Interviewer: The target is the putative proto-oncogene tyrosine protein kinase FER from Entamoeba.

Target sequence: MINKKKKLDKYLRIKFVLDCAKGIQYLHTNGIMHRDIKTDNVLVFSVDKGIPVNAKLTDFGSSRNVNMMRSNMTFTKGIGTPMYMAPEVLDQSKYSEKADVFSFAIVMYETFIWGAPYPKDIFPFPWNIAEFISQGNRRSQTKDMPDWYFKIVSMGWDQQPLNRPKIDKVVEMIEQNYSEKLQ

Starting minibinder: MKIDEFERKAKEYLRRNGAADIKVYIIRGDGSYKVRIDADIELTVPDDDEEIEKMYRYFKRIIRLILRLRQ

Predicted starting complex, target first:
């Protein structure tokens, strides 16, 4: 949607992240895992700070109701985007709502830095990313990233899915800190 | 590993996991290979034994994900 080279205002980037988190919350409340959460699937409709919704989560081609299986996809569609995959997905093919939370943490990081979470000069091949994540390694907080924001990111991309907050808690934490920043 | 060893191991892995229907194609380039996994996935790897070994570990992860989706 909006594709600008320069970094958007910090307030708007956090708002897009919050809107995306609420989209994930909606899916999880209804028993649906997205399974391909990435910035390409976040559509920005407006940069107007005065409207209640600026961005939406899209592309449910990989999504799965916990009670339904998709049988007619080609076997390579629906596996998700490897650079957003949780370590338990990469290593054990185990998917849960907590794997969506992991992918969302990568989206939070990427959206804030307004750049590649895994730069090609460090991660030239996708197996470099997969190994980095599987070994428990994570990208560092940048100097302009607020401590509260990186704390949420860090909780969301914890190696252990049980340690990751449910999306409801993620939304709550973003809303709490986002509102305080306005004051 | 060499690219011919990768091809043998990849095809064996697919057969042993009941996935012989998944086709693997090697396209030889100048100093690199393109590895196509069916019509939808393409990996580019340099002609380097260590990188091809890392790619093989990643290939197995991809195949496990595909097989999980079939369940």
């Amino acid at each position: 949607m909006i594709n600008k080279k320069k970094k958007l205002d910090k307030y708007l980037r956090i708002k897009f992240v919050l809107d995306c988190a609420k989209g994930i919350q909606y899916l999880h409340t209804n028993g649906i895992m997205h399974r391909d959460i990435k910035t390409d699937n976040v559509l920005v409709f407006s940069v107007d700070k005065g409207i209640p919704v600026n961005a939406k989560l899209t592309d449910f081609g990989s999504s799965r109701n916990v009670n339904m299986m998709r049988s007619n996809m080609t076997f390579t569609k629906g596996i998700g985007t490897p650079m957003y995959m949780a370590p338990e997905v990469l290593d054990q093919s185990k998917y849960s709502e907590k794997a969506d939370v992991f992918s969302f943490a990568i989206v939070m990081y990427e959206t804030f830095i307004w750049g590649a979470p895994y730069p090609k000069d460090i991660f030239p091949f996708p197996w470099n990313i997969a190994e980095f994540i599987s070994q428990g390694n994570r990208r560092s907080q940048t100097k302009d990233m607020p401590d509260w924001y990186f704390k949420i990111v860090s909780m969301g991309w914890d190696q252990q899915p049980l340690n990751r907050p449910k999306i409801d808690k993620v939304v709550e934490m973003i809303e709490q800190n986002y509102s305080e920043k306005l004051q | 590993m060499k690219i011919d060893e990768f091809e043998r191991k990849a095809k064996e892995y697919l057969r042993r996991n009941g996935a012989a229907d998944i086709k693997v194609y090697i396209i030889r380039g100048d100093g690199s290979y393109k590895v196509r996994i069916d019509a939808d996935i393409e990996l580019t790897v340099p002609d380097d034994d260590e990188e091809i070994e890392k790619m093989y570990r990643y290939f197995k992860r991809i195949i496990r994900l595909i097989l999980r989706l079939r369940q």

All structures and binding effects here are computed, not measured.

Does D40P with L65F undermine what the starting binder does well?

Designer: Yes, predicted binding falls. Binder D40 hydrogen-bonds to target T74 and T76, while binder L65 rests against target I79, M85 and S93. The variant cannot be placed reliably, and neither swap can be blamed alone. The start remains our reference.

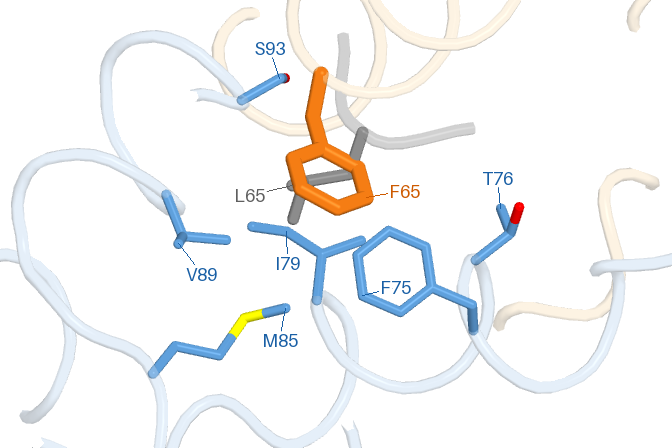
L65F near target I79, M85 and S93, with the old side chain gray, the new one orange and target residues blue. Throughout, dashed lines are the polar contacts of just the one model drawn; the description keeps to bonds found in a majority of the models.

Interviewer: Does the L43G, E51A variant lose affinity?

Designer: Yes, a great deal in the prediction, with no dependable binding position. Binder L43 only grazes the target, but E51 touches target F125 and hydrogen-bonds to W127. Alanine's side chain cannot make that bond, and glycine may loosen the binder's third strand.

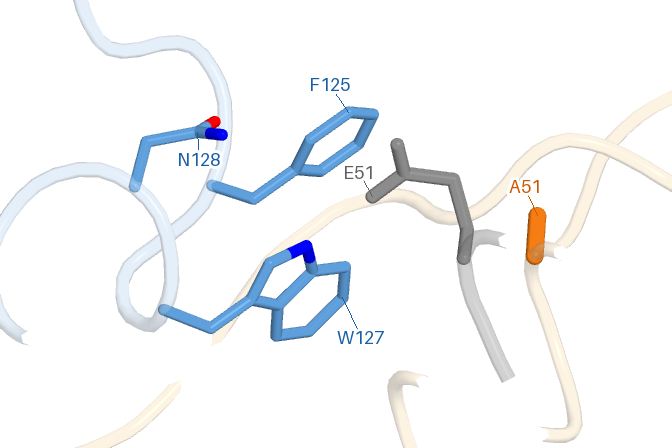
E51A near target F125, W127 and N128.

Interviewer: Does D38F leave binding unchanged?

Designer: No, predicted binding drops sharply, and the variant's placement is uncertain. This binder loop residue hardly reaches target F75 and T76, so the contacts don't explain the loss.

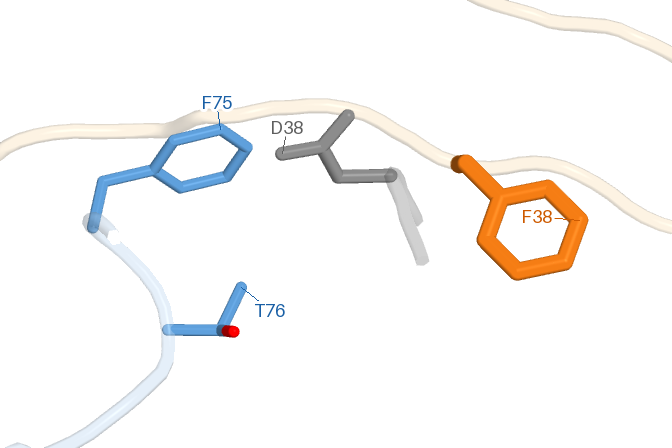
D38F laid onto the reference pose, near target F75 and T76.

Interviewer: Do D40L, K54A and L69F undermine the reference?

Designer: No, the variant is predicted to keep pace. L40 gives up the hydrogen bonds but still touches target T76, A54 still meets target W127, and F69 trades target I79 for M69 while keeping G78. Those bonds seem dispensable here. None of these swaps is kept.

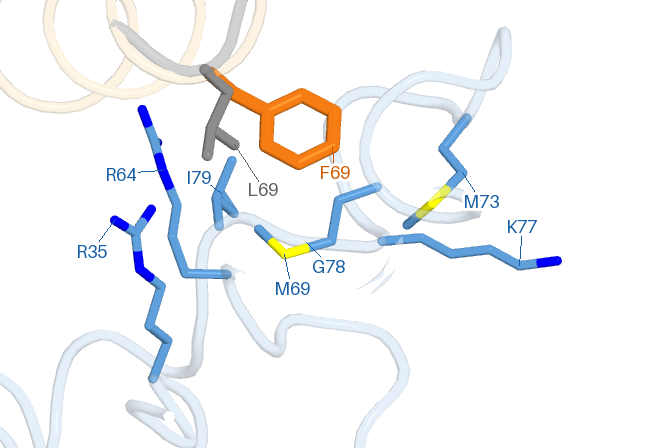
L69F near target M69, G78 and I79.

Interviewer: Does the L69R variant lose affinity?

Designer: No, it gains predicted affinity and becomes the reference. On the binder's second helix, leucine lies against target G78 and I79. Arginine hydrogen-bonds to the backbone of G78, which plausibly outweighs having the positive charge of target R35 nearby.

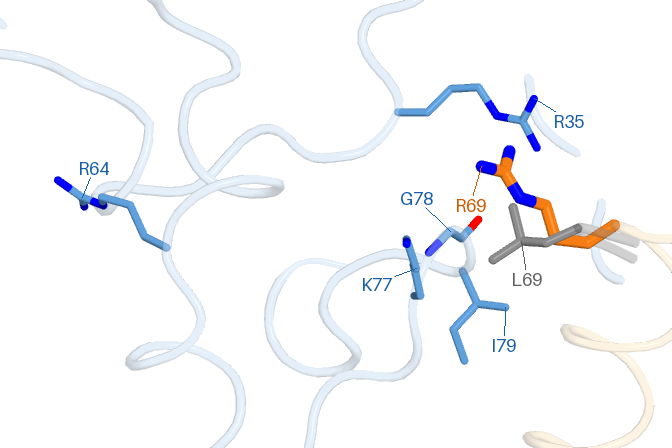
L69R near target R35, G78 and I79.

Interviewer: Do T44D, L65R and R69L leave binding unchanged?

Designer: No, computed binding falls steeply, and no convincing complex emerges. Binder T44 only skims target F125 and W127. R69L undoes the previous gain, and L65R puts a charge where leucine meets target I79, M85 and V89, probably a poor match for that greasy patch.

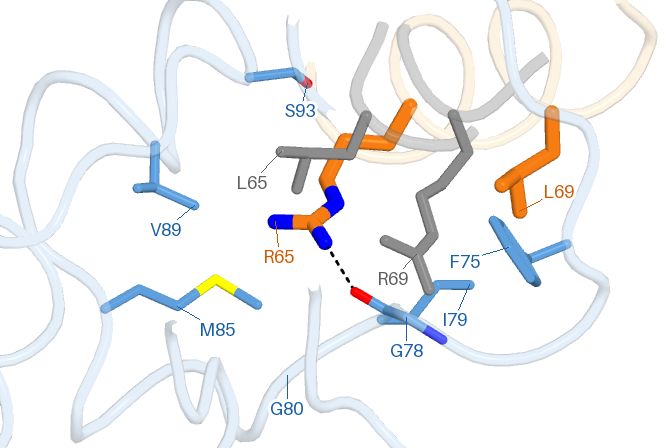
L65R and R69L near target G78, I79, M85 and V89.

Interviewer: Does M55W undermine the reference?

Designer: Yes, severely in the prediction. The binder's methionine, on the second helix, sits against target W127. A bulky, rigid ring may not fit there, though the variant's position is too uncertain to tell.

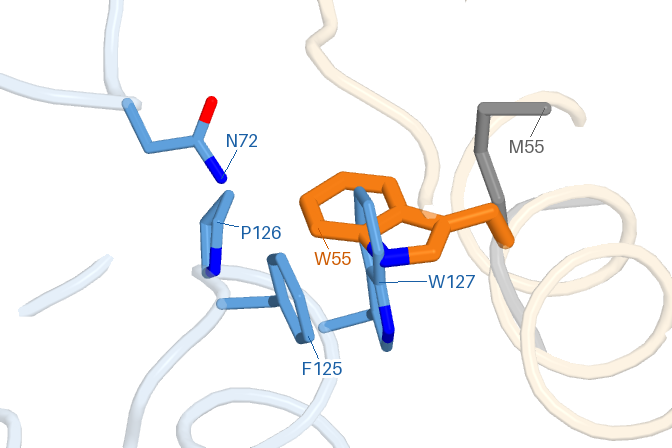
M55W laid onto the reference pose, near target F125, P126 and W127.

Interviewer: Does the K54R, Y58V, L65Y variant lose affinity?

Designer: Yes, the expected loss is large, with no reliable pose. Binder K54 touches target W127, and binder Y58 covers target P126, W127 and A130. Valine may fall short of that surface, or tyrosine at 65 may crowd the patch around target M85.

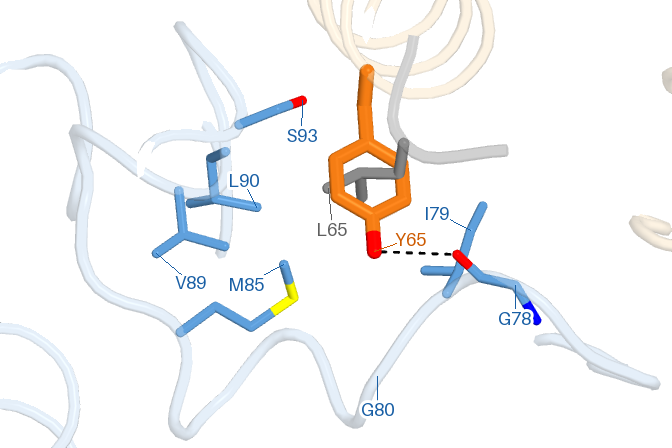
L65Y near target I79, M85, V89 and S93.

Interviewer: Does E51D leave binding unchanged?

Designer: No, predicted binding goes down. Aspartate loses glutamate's contact with target F125 and its hydrogen bond to W127, which it now only brushes. Letting go of that aromatic pair likely costs more than binder I41 gains by reaching target F75.

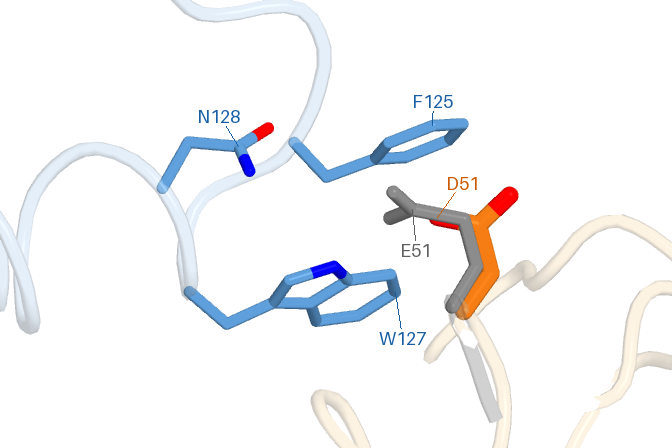
E51D near target F125, W127 and N128.

Interviewer: Do E51H, R61K and I66V undermine the reference?

Designer: No, modelled binding keeps pace. H51 holds target F125 without the bond to W127. K61 keeps the salt bridge to target D91 but loses the bond to S134. V66 touches target T76 instead of I79, and binder R68 loses its bond to the backbone of target S93. The set appears tolerated, but the reference stays.

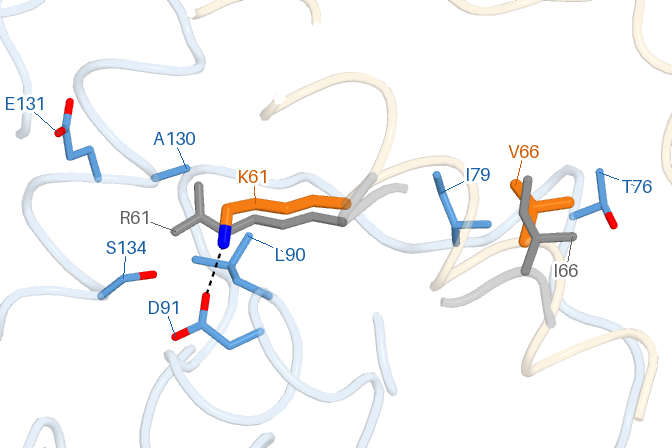
R61K and I66V near target T76, I79, D91 and S134.

Interviewer: Does the E51N, I62L, L65I variant lose affinity?

Designer: No, predicted affinity rises, and all three swaps carry forward. N51 preserves glutamate's contacts with target F125 and W127 without the charge. L62 just reaches target I79, where isoleucine had no steady contact. I65 stays against target M85 and V89, and both it and binder R64 gain backbone hydrogen bonds to target S93. The helix may sit more snugly, though no single swap can be credited.

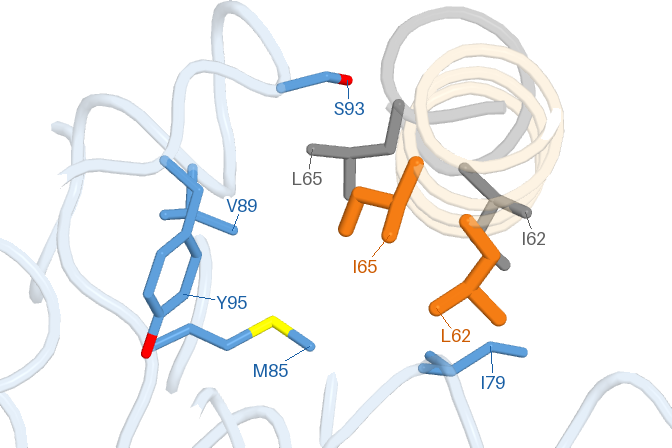
L65I and I62L near target I79, M85, V89 and S93.

Interviewer: Do D40N, N51I and R64Q leave binding unchanged?

Designer: No, predicted binding is far weaker. N40 leaves target T76, I51 touches target F125 and W127 without a hydrogen bond, and Q64 shifts to target Q92. Binder positions 64 and 65 both lose their backbone bonds to target S93. New contacts elsewhere apparently fail to compensate.

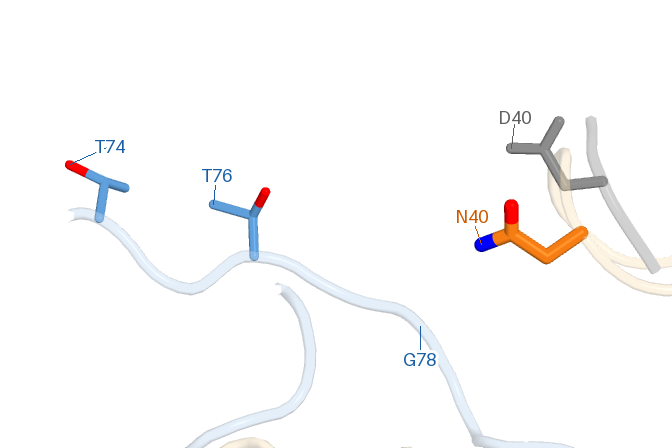
D40N near target T74, T76 and G78.

Interviewer: Do K54G and Y58L undermine the reference?

Designer: No, they are predicted to build on it, and both are kept. G54 almost lets go of target W127, while L58 keeps target P126 and W127 but gives up P82 and A130. Meanwhile, binder N51 settles against target W127, and binder R61 gains a hydrogen bond to the backbone of target L90. Smaller side chains may let the helix fit better.

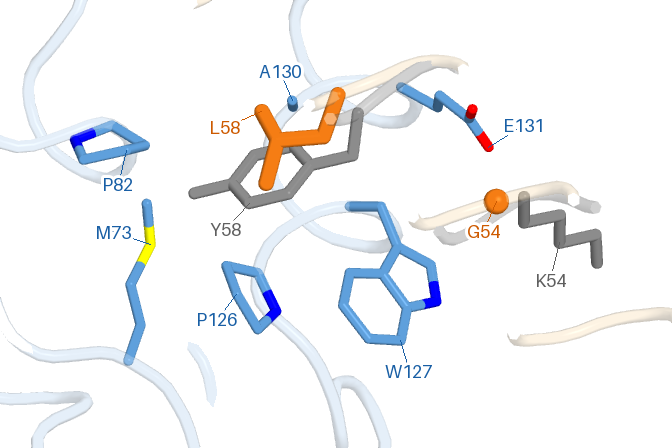
Y58L and K54G near target P82, P126, W127 and A130.

Interviewer: Does the I41V, I65N, R68Q variant lose affinity?

Designer: Yes, much of its computed affinity. V41 still meets target I79, but N65 only grazes target I79, M85 and V89 and loses the backbone bond to S93. Q68 also draws back from target S93. A polar residue facing that hydrophobic patch is a likely cause, though it isn't isolated.

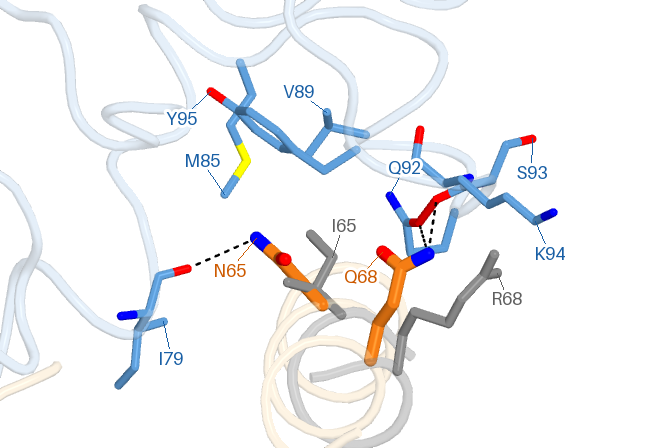
I65N and R68Q near target I79, M85, V89 and S93.

Interviewer: Do L62N and R69E leave binding unchanged?

Designer: No, predicted binding plunges, leaving no trustworthy pose. Binder L62 lies against target I79, and binder R69 hydrogen-bonds to the backbone of target G78 and I79. Glutamate might seem to suit nearby target R35, but it cannot donate such bonds, and asparagine probably suits I79 poorly.

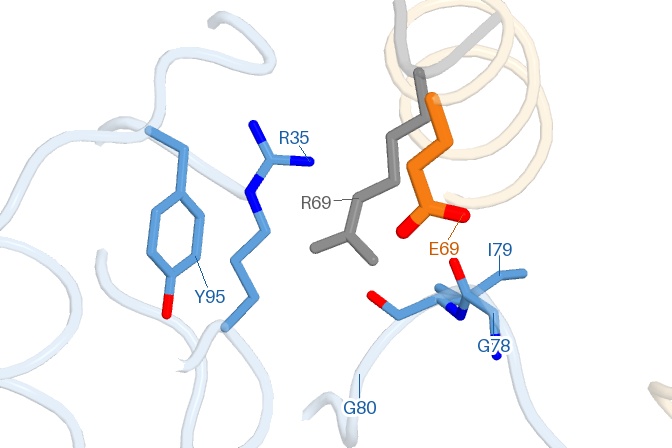
R69E laid onto the reference pose, near target R35, G78 and I79.

Interviewer: Which design comes out best?

Designer: The one carrying E51N, K54G, Y58L, I62L, L65I and L69R. It is predicted to bind far better than the start, with a confidently modelled interface.

Final sequence: MKIDEFERKAKEYLRRNGAADIKVYIIRGDGSYKVRIDADIELTVPDDDENIEGMYRLFKRLIRIILRRRQ

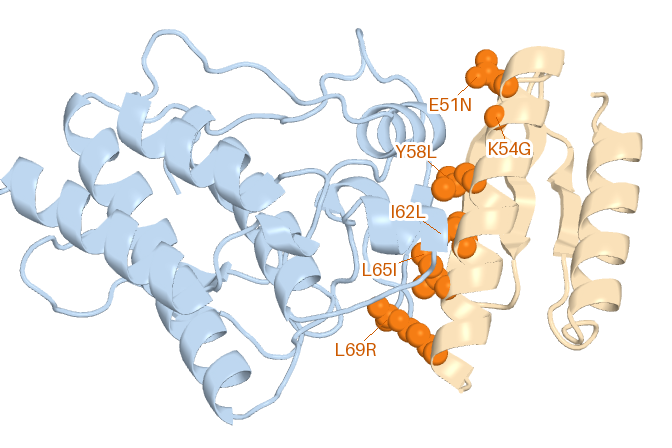
The final complex, with the target pale blue, the binder pale orange and side chains that differ from the start as orange spheres.

Interviewer: What does this target want from a binder?

Designer: The predictions favor a helix spanning two hydrophobic patches. Target F125, P126 and W127 take moderately sized nonpolar side chains, binder V45, P46, M55 and L58, along with N51, which touches both rings and adds a hydrogen bond. Binder position 54 can be tiny. The patch of target I79, M85 and V89 takes aliphatic residues, binder I41, L62, I65 and I66.

Around these, the predictions favor positive side chains: binder R57 and R61 for salt bridges to target E131 and D91, and binder R69 for the target backbone at G78 and I79. Backbone hydrogen bonds from binder positions 64 and 65 to target S93 also accompany better predicted binding.

On the binder, they argue against tryptophan at 55, aspartate at 51 and phenylalanine at 38. Aromatic, charged or polar residues at 65 and glutamate at 69 also look unfavorable, though that evidence comes only from combined swaps.